Designing a nanobody against a bacterial plasmid stabilization protein

Target, the plasmid stabilization protein: MLSLDLTKDACKFWRSLDSKQYKQISNKILSLLEDPAPSDLKALQGNDQNFFRVDVGEFRIIYRIEASTLKLALIGRRNDDTVYKQFKRKY

Starting nanobody, numbered sequentially along the chain: EVQLVESGGGLVQTGGSLRLSCTASGSISDFIYMGWYRQVPGTQYELVAGIFERGVILYEDSVKGRFTISRDNAKNTLYLQMNSLKPEDTGMYYCAGLLISSRRMSWGQGTQVTVSS

The two are predicted to dock like this:
């Protein structure tokens, strides 16, 4: 079970969601702390910091693991290229 | 950073009840998420129950219907009411919280719960 550290952008996105989506993302975040490498885990192509992605409904979570901490970098809509572009601009 | 301190653990018979408390040095309303976790030494930590700032509550399946997580902002305290306790509920119980300002999880030192048969 990992500790959690979020970026400001990921936190803002999470807190802006409607009640149903907020619960969906909250549940996924907690499950990732218990199992950070779920069966649907994907490594992010072309990244040089070992980022991973998982999808949850219409959303995508991008994160990495550092020691005993899940570092949650971004939450966005999975079919929106802006999620990937935001990540690439930062990483 | 905010400190979390657990209390209310102890030895109890199967079928008994305990109420755990977690007090924060700051305001608990400043947390996005607070939760209770448990561990038997040498094993992984297990989520017991969590409560989010917007009232979303999640329970581990084995405790649903027996445990209740709640917050009292006036007392600045997170609670875990544990009813119908079983020997498998034995462990060290930790309070954790995700603070809005730092966006990092903080952990308490734990309180021991022992359920005898």
């Amino acid at each position: 079970m990992l500790s959690l550290d979020l970026t400001k952008d990921a936190c803002k996105f999470w807190r802006s969601l409607d009640s149903k989506q907020y619960k969906q993302i909250s549940n996924k975040i907690l499950s990732l702390l218990e199992d950070p490498a779920p069966s649907d885990l994907k490594a992010l192509q072309g990244n040089d910091q070992n980022f991973f992605r998982v999808d949850v409904g219409e959303f995508r979570i991008i994160y990495r693991i550092e020691a005993s901490t899940l570092k949650l970098a971004l939450i966005g809509r999975r079919n929106d290229d802006t999620v990937y572009k935001q990540f690439k601009r930062k990483y | 950073e905010v400190q979390l301190v657990e209390s209310g653990g102890g030895l109890v018979q199967t079928g008994g009840s305990l109420r755990l408390s977690c007090t924060a040095s700051g305001s608990i309303s400043d947390f996005i998420y607070m939760g209770w976790y448990r561990q038997v030494p040498g094993t992984q930590y297990e989520l017991v129950a969590g409560i989010f700032e917007r009232g979303v509550i999640l329970y581990e399946d084995s405790v649903k219907g027996r445990f209740t997580i709640s917050r009292d902002n006036a007392k600045n305290t997170l609670y875990l009411q544990m009813n119908s306790l079983k020997p498998e509920d034995t462990g060290m119980y930790y309070c954790a919280g995700l603070l809005i300002s730092s966006r990092r999880m903080s952990w308490g030192q734990g309180t021991q719960v022992t359920v005898s048969s």

All structures and binding effects described here are inferred by computation, and none is an experimental observation.

Design 1. Leucine in place of the binder's Arg103, in CDR3, leaves predicted affinity about level with the starting nanobody, which remains the reference (the best design so far). Leucine keeps the backbone-to-backbone hydrogen bond with target Leu6 and still touches Lys8 and Cys11. Arginine's additional bond to the Leu6 backbone and its contact with Thr7 disappear, so they seem dispensable.

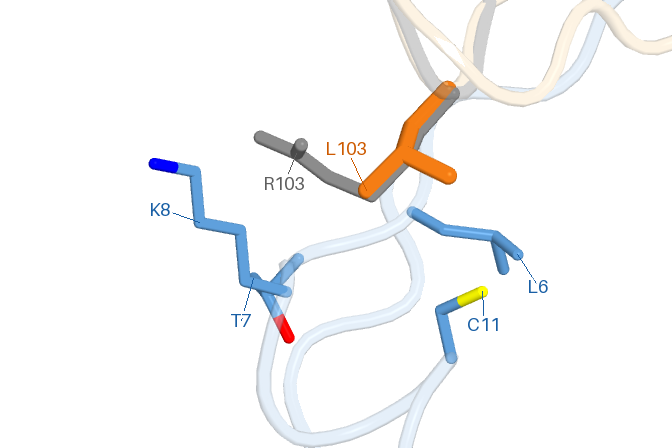
Leucine in place of Arg103 beside target Leu6, Thr7, Lys8 and Cys11, with the old side chain gray, the new one orange and target residues blue. Here and below, any dashes link polar atoms that lie close in one sampled model; some don't hold up in repeat predictions, and the text doesn't count them.

Design 2. With leucine in place of Val56, in CDR2, predicted affinity increases. Both side chains lie against the target's helical residues Tyr22 and Lys23, while elsewhere binder Arg104 loses touch with target Asp5. Since position 56 keeps the same partners, the gain may come from the longer leucine covering them more fully. This design becomes the reference.

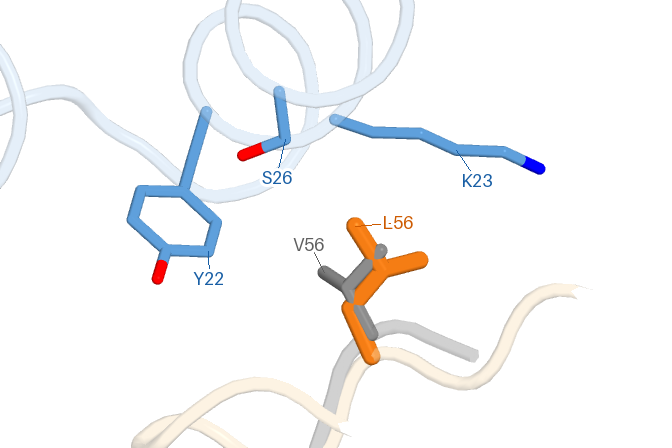
Leucine in place of Val56, with target Tyr22, Lys23 and Ser26.

Design 3. Tyrosine in place of Ile32, tryptophan in place of Arg54 and glutamine in place of Arg103 bring a large predicted loss. In the reference, Ile32 of CDR1 touches target Trp14 and Arg15, Arg54 of CDR2 hydrogen-bonds to the target's Leu17 backbone, and Arg103 lies along Leu6. The variant cannot be placed reliably on the target, so its contacts are unknown and no single substitution can be blamed.

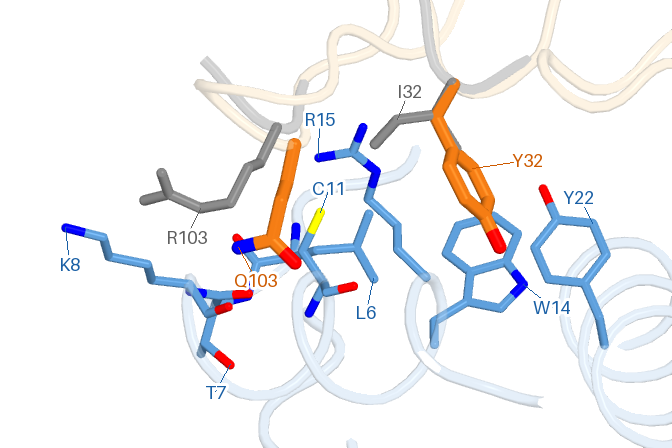
Glutamine in place of Arg103 and tyrosine in place of Ile32, overlaid on the reference pose near target Leu6, Cys11, Trp14 and Arg15.

Design 4. Aspartate in place of Arg54 is predicted to destabilize the complex severely. Contact with target Tyr22 survives, but the hydrogen bond to the backbone of Leu17, in a target loop, is gone. Arginine is a long hydrogen-bond donor, whereas aspartate is short and cannot donate to a backbone carbonyl. That difference, perhaps together with the reversed charge, plausibly explains the loss.

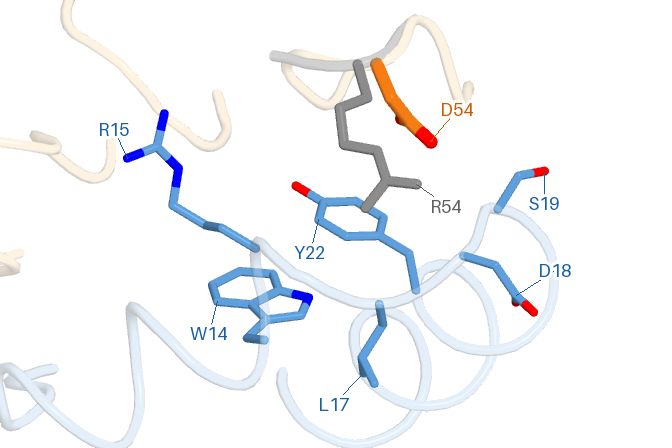
Aspartate in place of Arg54, with target Arg15, Leu17, Asp18 and Tyr22.

Design 5. Leucine in place of Arg103, now alongside Leu56, again makes no appreciable difference to predicted affinity. The main-chain bond to target Leu6 persists, although binder Ile32 loses contact with target Arg15 and binder Leu98 with target Leu4. Position 103 apparently does not need a positive charge. The reference keeps its arginine.

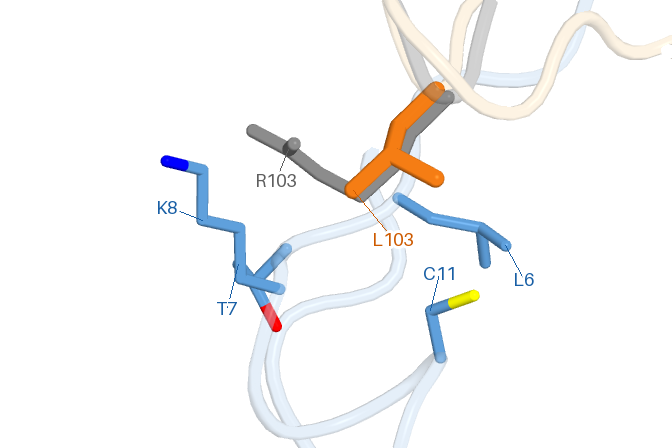
Leucine in place of Arg103, with target Leu6, Thr7, Lys8 and Cys11.

Design 6. The design with alanine in place of Tyr33, in CDR1, underperforms in silico. The tyrosine rests against Leu30 on a target helix, and alanine makes no lasting contact with the target. Binder Arg104 regains its contact with target Asp5, but this does not compensate. The likely cost is the loss of a large ring covering a hydrophobic side chain.

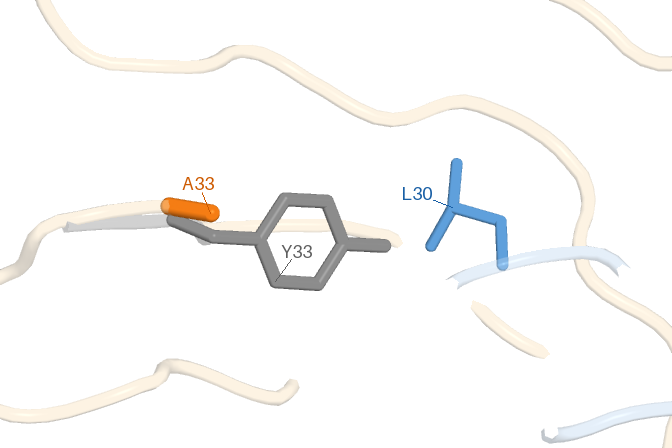
Alanine in place of Tyr33, with target Leu30.

Design 7. Serine in place of Leu58, in CDR2, leaves predicted affinity essentially unchanged. Leucine touches target Asn27, while the small, polar serine only grazes Leu30. A hydrophobic side chain against the polar asparagine seems to contribute little. The reference stands.

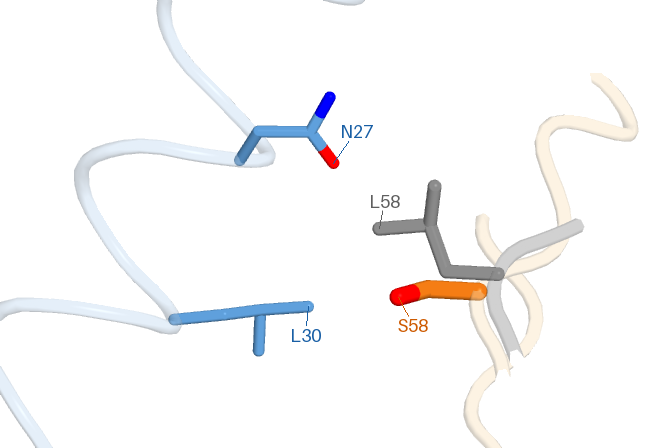
Serine in place of Leu58, with target Asn27 and Leu30.

Design 8. With tyrosine in place of Glu53, phenylalanine in place of Leu58 and lysine in place of Arg104, predicted affinity decreases sharply. In the reference, Glu53 of CDR2 forms a salt bridge with target Arg15, Leu58 touches Asn27, and Arg104 of CDR3 can pair with Asp5. No dependable binding arrangement emerges for the variant. Disturbed charge pairs or crowding by the new rings could be responsible, but these possibilities cannot be separated.

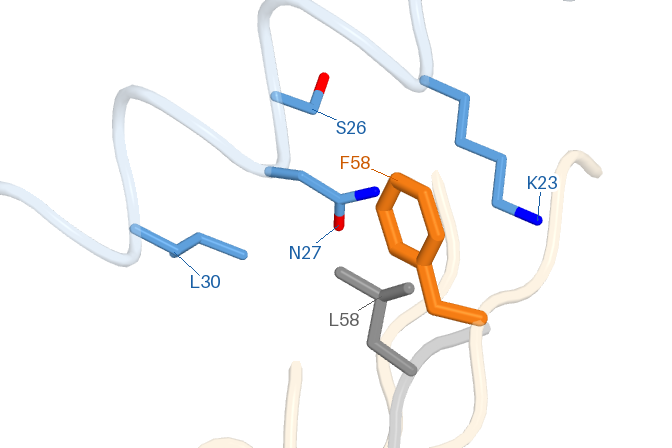
Phenylalanine in place of Leu58, with target Lys23, Ser26, Asn27 and Leu30.

Design 9. Lysine in place of Leu58 and leucine in place of Arg103 produce a predicted gain. Position 58 trades target Asn27 for Leu30, which lysine's hydrocarbon stem is suited to lie against. Leu103 behaves as in design 5, with the same contacts lost at binder Ile32 and Leu98. Because Leu103 alone is neutral on this same reference, the comparison points to the lysine, either by itself or in combination. Both substitutions enter the new reference.

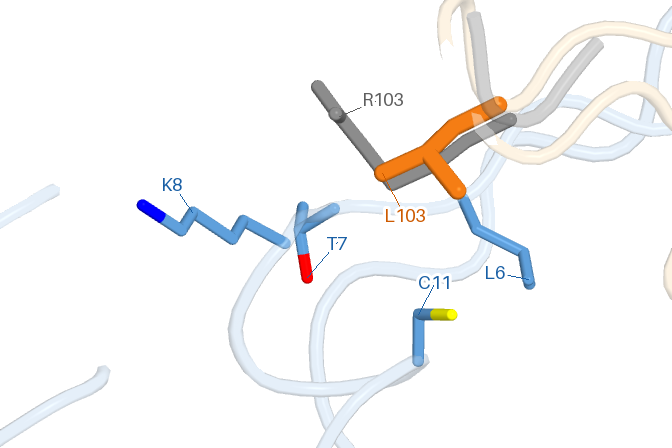
Leucine in place of Arg103, with target Leu6, Thr7, Lys8 and Cys11.

Design 10. Valine in place of Ile32, leucine in place of Ile100 and methionine in place of Leu103 together underperform in silico. Val32 keeps target Trp14 and adds Arg15, while Leu100, in CDR3, touches Arg15 just as isoleucine does. Met103 retains target Leu6 and Cys11 but gives up Lys8. These small shifts do not clearly explain the result, and they show that swaps among hydrophobic residues are not automatically harmless.

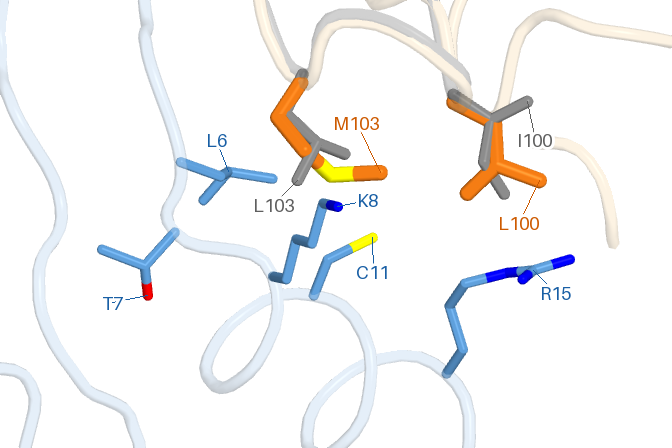
Methionine in place of Leu103 and leucine in place of Ile100, with target Leu6, Lys8, Cys11 and Arg15.

Design 11. For isoleucine in place of Leu56 and tyrosine in place of Arg104, the outcome is a predicted loss. Position 56 still meets target Tyr22 and Lys23, and position 104 still meets Asp5. Binder Ile32 and Leu98 even recover their contacts with target Arg15 and Leu4, so the contacts alone offer no explanation. Isoleucine, which branches near the backbone as valine does, may fit less well, or the acidic Asp5 may favor a positive neighbor.

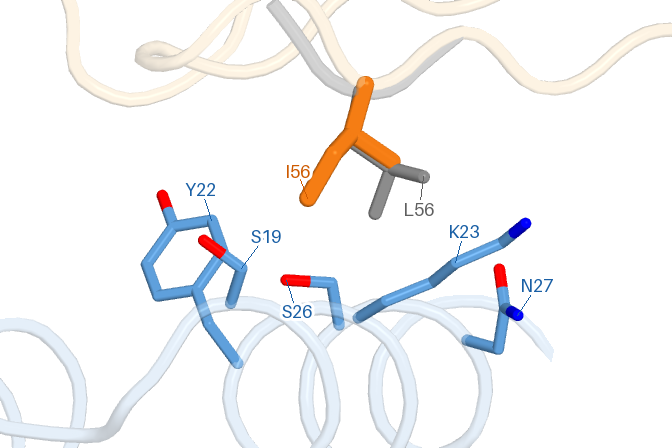
Isoleucine in place of Leu56, with target Tyr22, Lys23, Ser26 and Asn27.

Design 12. Tryptophan in place of Glu53, tyrosine in place of Leu56 and isoleucine in place of Leu98 are predicted to stabilize the complex. Trp53 gives up the salt bridge with target Arg15 and instead lies against Trp14, Arg15 and Tyr22, aromatic and cationic groups that suit an indole ring. Tyr56 extends its reach to target Ser26 and Asn27, hydrogen-bonding to Asn27 and, through a backbone group, to Tyr22. Binder Arg54 also gains a backbone hydrogen bond with Tyr22, while Ile98, in CDR3, exchanges target Leu6 and Trp14 for Leu4. Broader aromatic coverage of the helical surface is a reasonable explanation, although no substitution is isolated. All three carry forward as the reference.

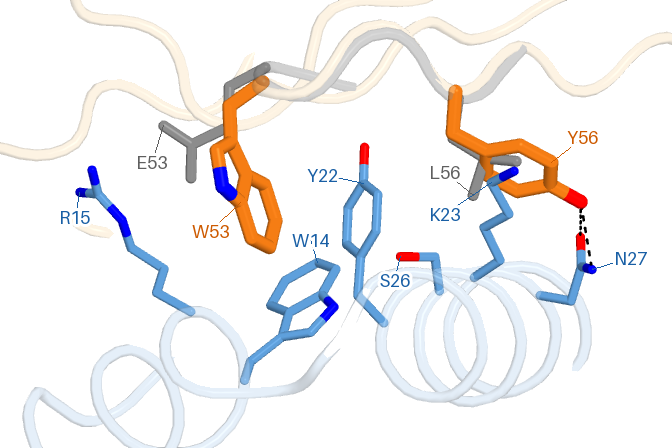
Tyrosine in place of Leu56 and tryptophan in place of Glu53, with target Trp14, Arg15, Tyr22, Lys23, Ser26 and Asn27.

Design 13. A large predicted loss follows from tryptophan in place of Phe52, threonine in place of Trp53 and glutamine in place of Tyr56. In the reference, Phe52 sits among target Trp14, Tyr22, Ser26 and Leu30, and the other two rings cover the neighboring surface. The variant has no trustworthy modelled position. Enlarging the central ring while removing its aromatic neighbors may spoil the fit of CDR2, but each substitution's share is unknown.

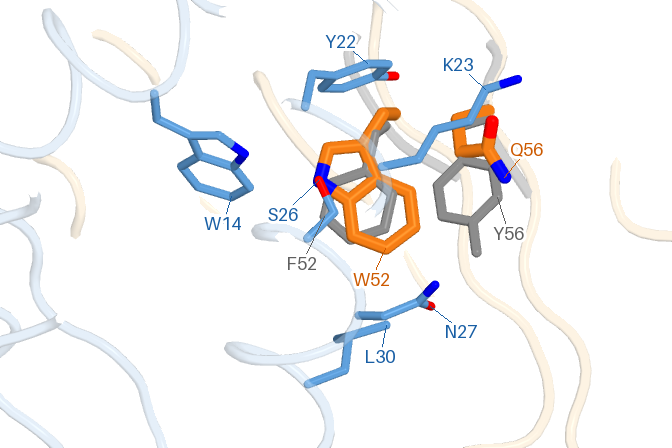
Tryptophan in place of Phe52 and glutamine in place of Tyr56, overlaid on the reference pose near target Trp14, Tyr22, Ser26 and Leu30.

Design 14. Phenylalanine in place of Tyr56 performs on a par with the reference in silico. Removing the hydroxyl removes the hydrogen bond to target Asn27, but the backbone bond with Tyr22 and the contacts with Tyr22, Lys23, Ser26 and Asn27 remain. The ring therefore appears to matter more than its hydroxyl. The reference retains tyrosine.

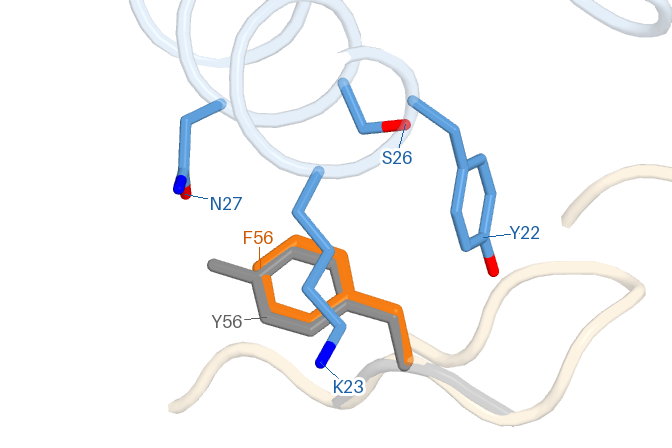
Phenylalanine in place of Tyr56, with target Tyr22, Lys23, Ser26 and Asn27.

Design 15. With aspartate in place of both Arg54 and Ile98, and tyrosine in place of Met105, predicted affinity decreases steeply. The binder adopts a different pose, in which Asp54 forms a salt bridge with target Arg15 but lacks arginine's hydrogen bonds with Arg15, Leu17 and Tyr22. Asp98 bonds to the target's Leu6 backbone, yet brings its negative charge near that of Asp5. Tyr105, in CDR3, has a backbone hydrogen bond with target Ser3 instead of methionine's main-chain pairing with Leu4. Design 4 makes Asp54 a likely contributor, and the changes along the target strand may add to the cost.

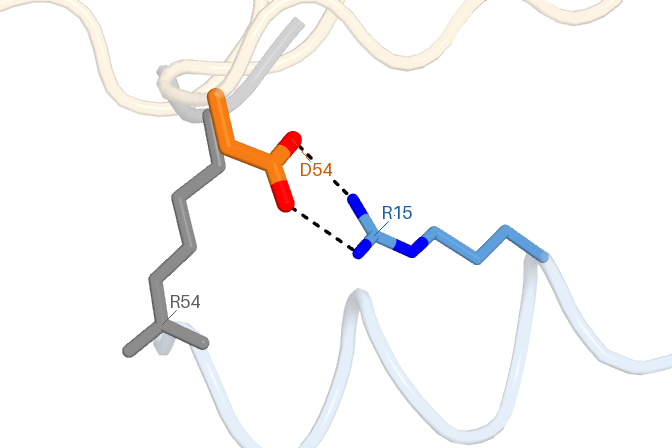
Aspartate in place of Arg54 near target Arg15, with the reference binder overlaid on the new pose.

Design 16. Asparagine in place of Phe52, arginine in place of Trp53 and arginine in place of Leu103 underperform in silico by a wide margin. The variant's placement is too uncertain to assign contacts. It lacks two rings that meet target Trp14 and Tyr22, and Arg53 would put a positive charge beside target Arg15. Arginine and leucine are interchangeable at position 103 in earlier designs, so the CDR2 substitutions are the likelier cause.

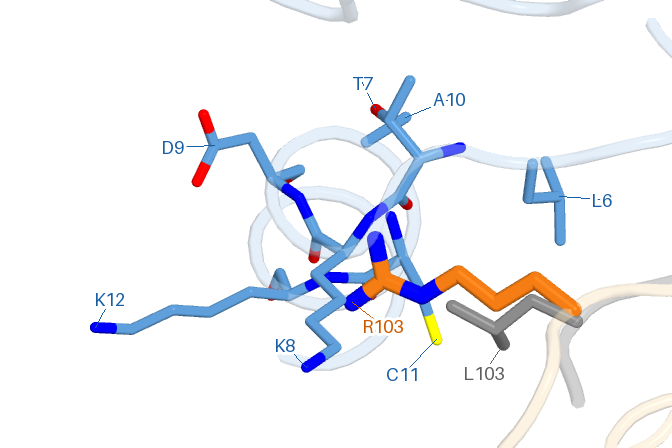
Arginine in place of Leu103, overlaid on the reference pose near target Leu6, Thr7, Lys8 and Cys11.

The best design overall is design 12, which far outperforms the starting nanobody in silico and has a confidently modelled interface. It differs from the start by Trp53, Tyr56, Lys58, Ile98 and Leu103.

Final sequence: EVQLVESGGGLVQTGGSLRLSCTASGSISDFIYMGWYRQVPGTQYELVAGIFWRGYIKYEDSVKGRFTISRDNAKNTLYLQMNSLKPEDTGMYYCAGILISSLRMSWGQGTQVTVSS

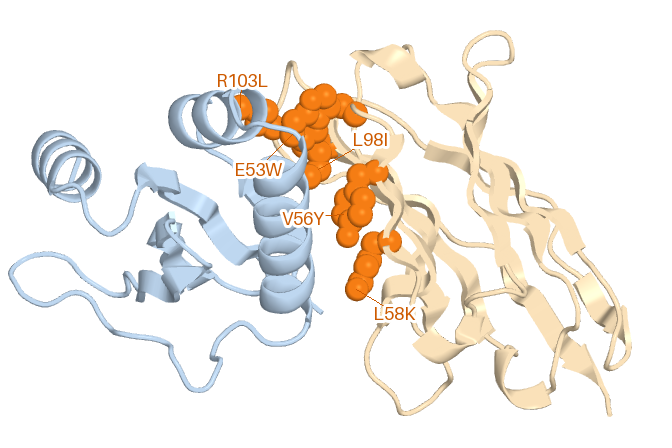
The final complex, with the target pale blue, the binder pale orange and side chains that differ from the start as orange spheres.

Against the target's helical surface, from Trp14 to Leu30, the predictions favor an aromatic CDR2: phenylalanine at binder position 52, tryptophan at 53, and tyrosine or phenylalanine at 56. The evidence for 52 and 53 comes only from combined substitutions. They also favor arginine at 54, donating hydrogen bonds to the target backbone at Arg15 and Leu17, and Tyr33 and Lys58 against target Leu30.

Along the target strand, the favored designs pair the backbones of binder positions 103 and 105 with target Leu6 and Leu4. Position 103 accepts leucine or arginine. The best design also keeps a hydrophobic residue at 98, Ile100 against target Arg15, and Arg104 beside target Asp5.

The predictions most clearly disfavor aspartate at binder position 54 and alanine at 33. With less certainty, they argue against an acidic residue at 98, close to target Asp5, and against exchanging the CDR2 rings for polar side chains.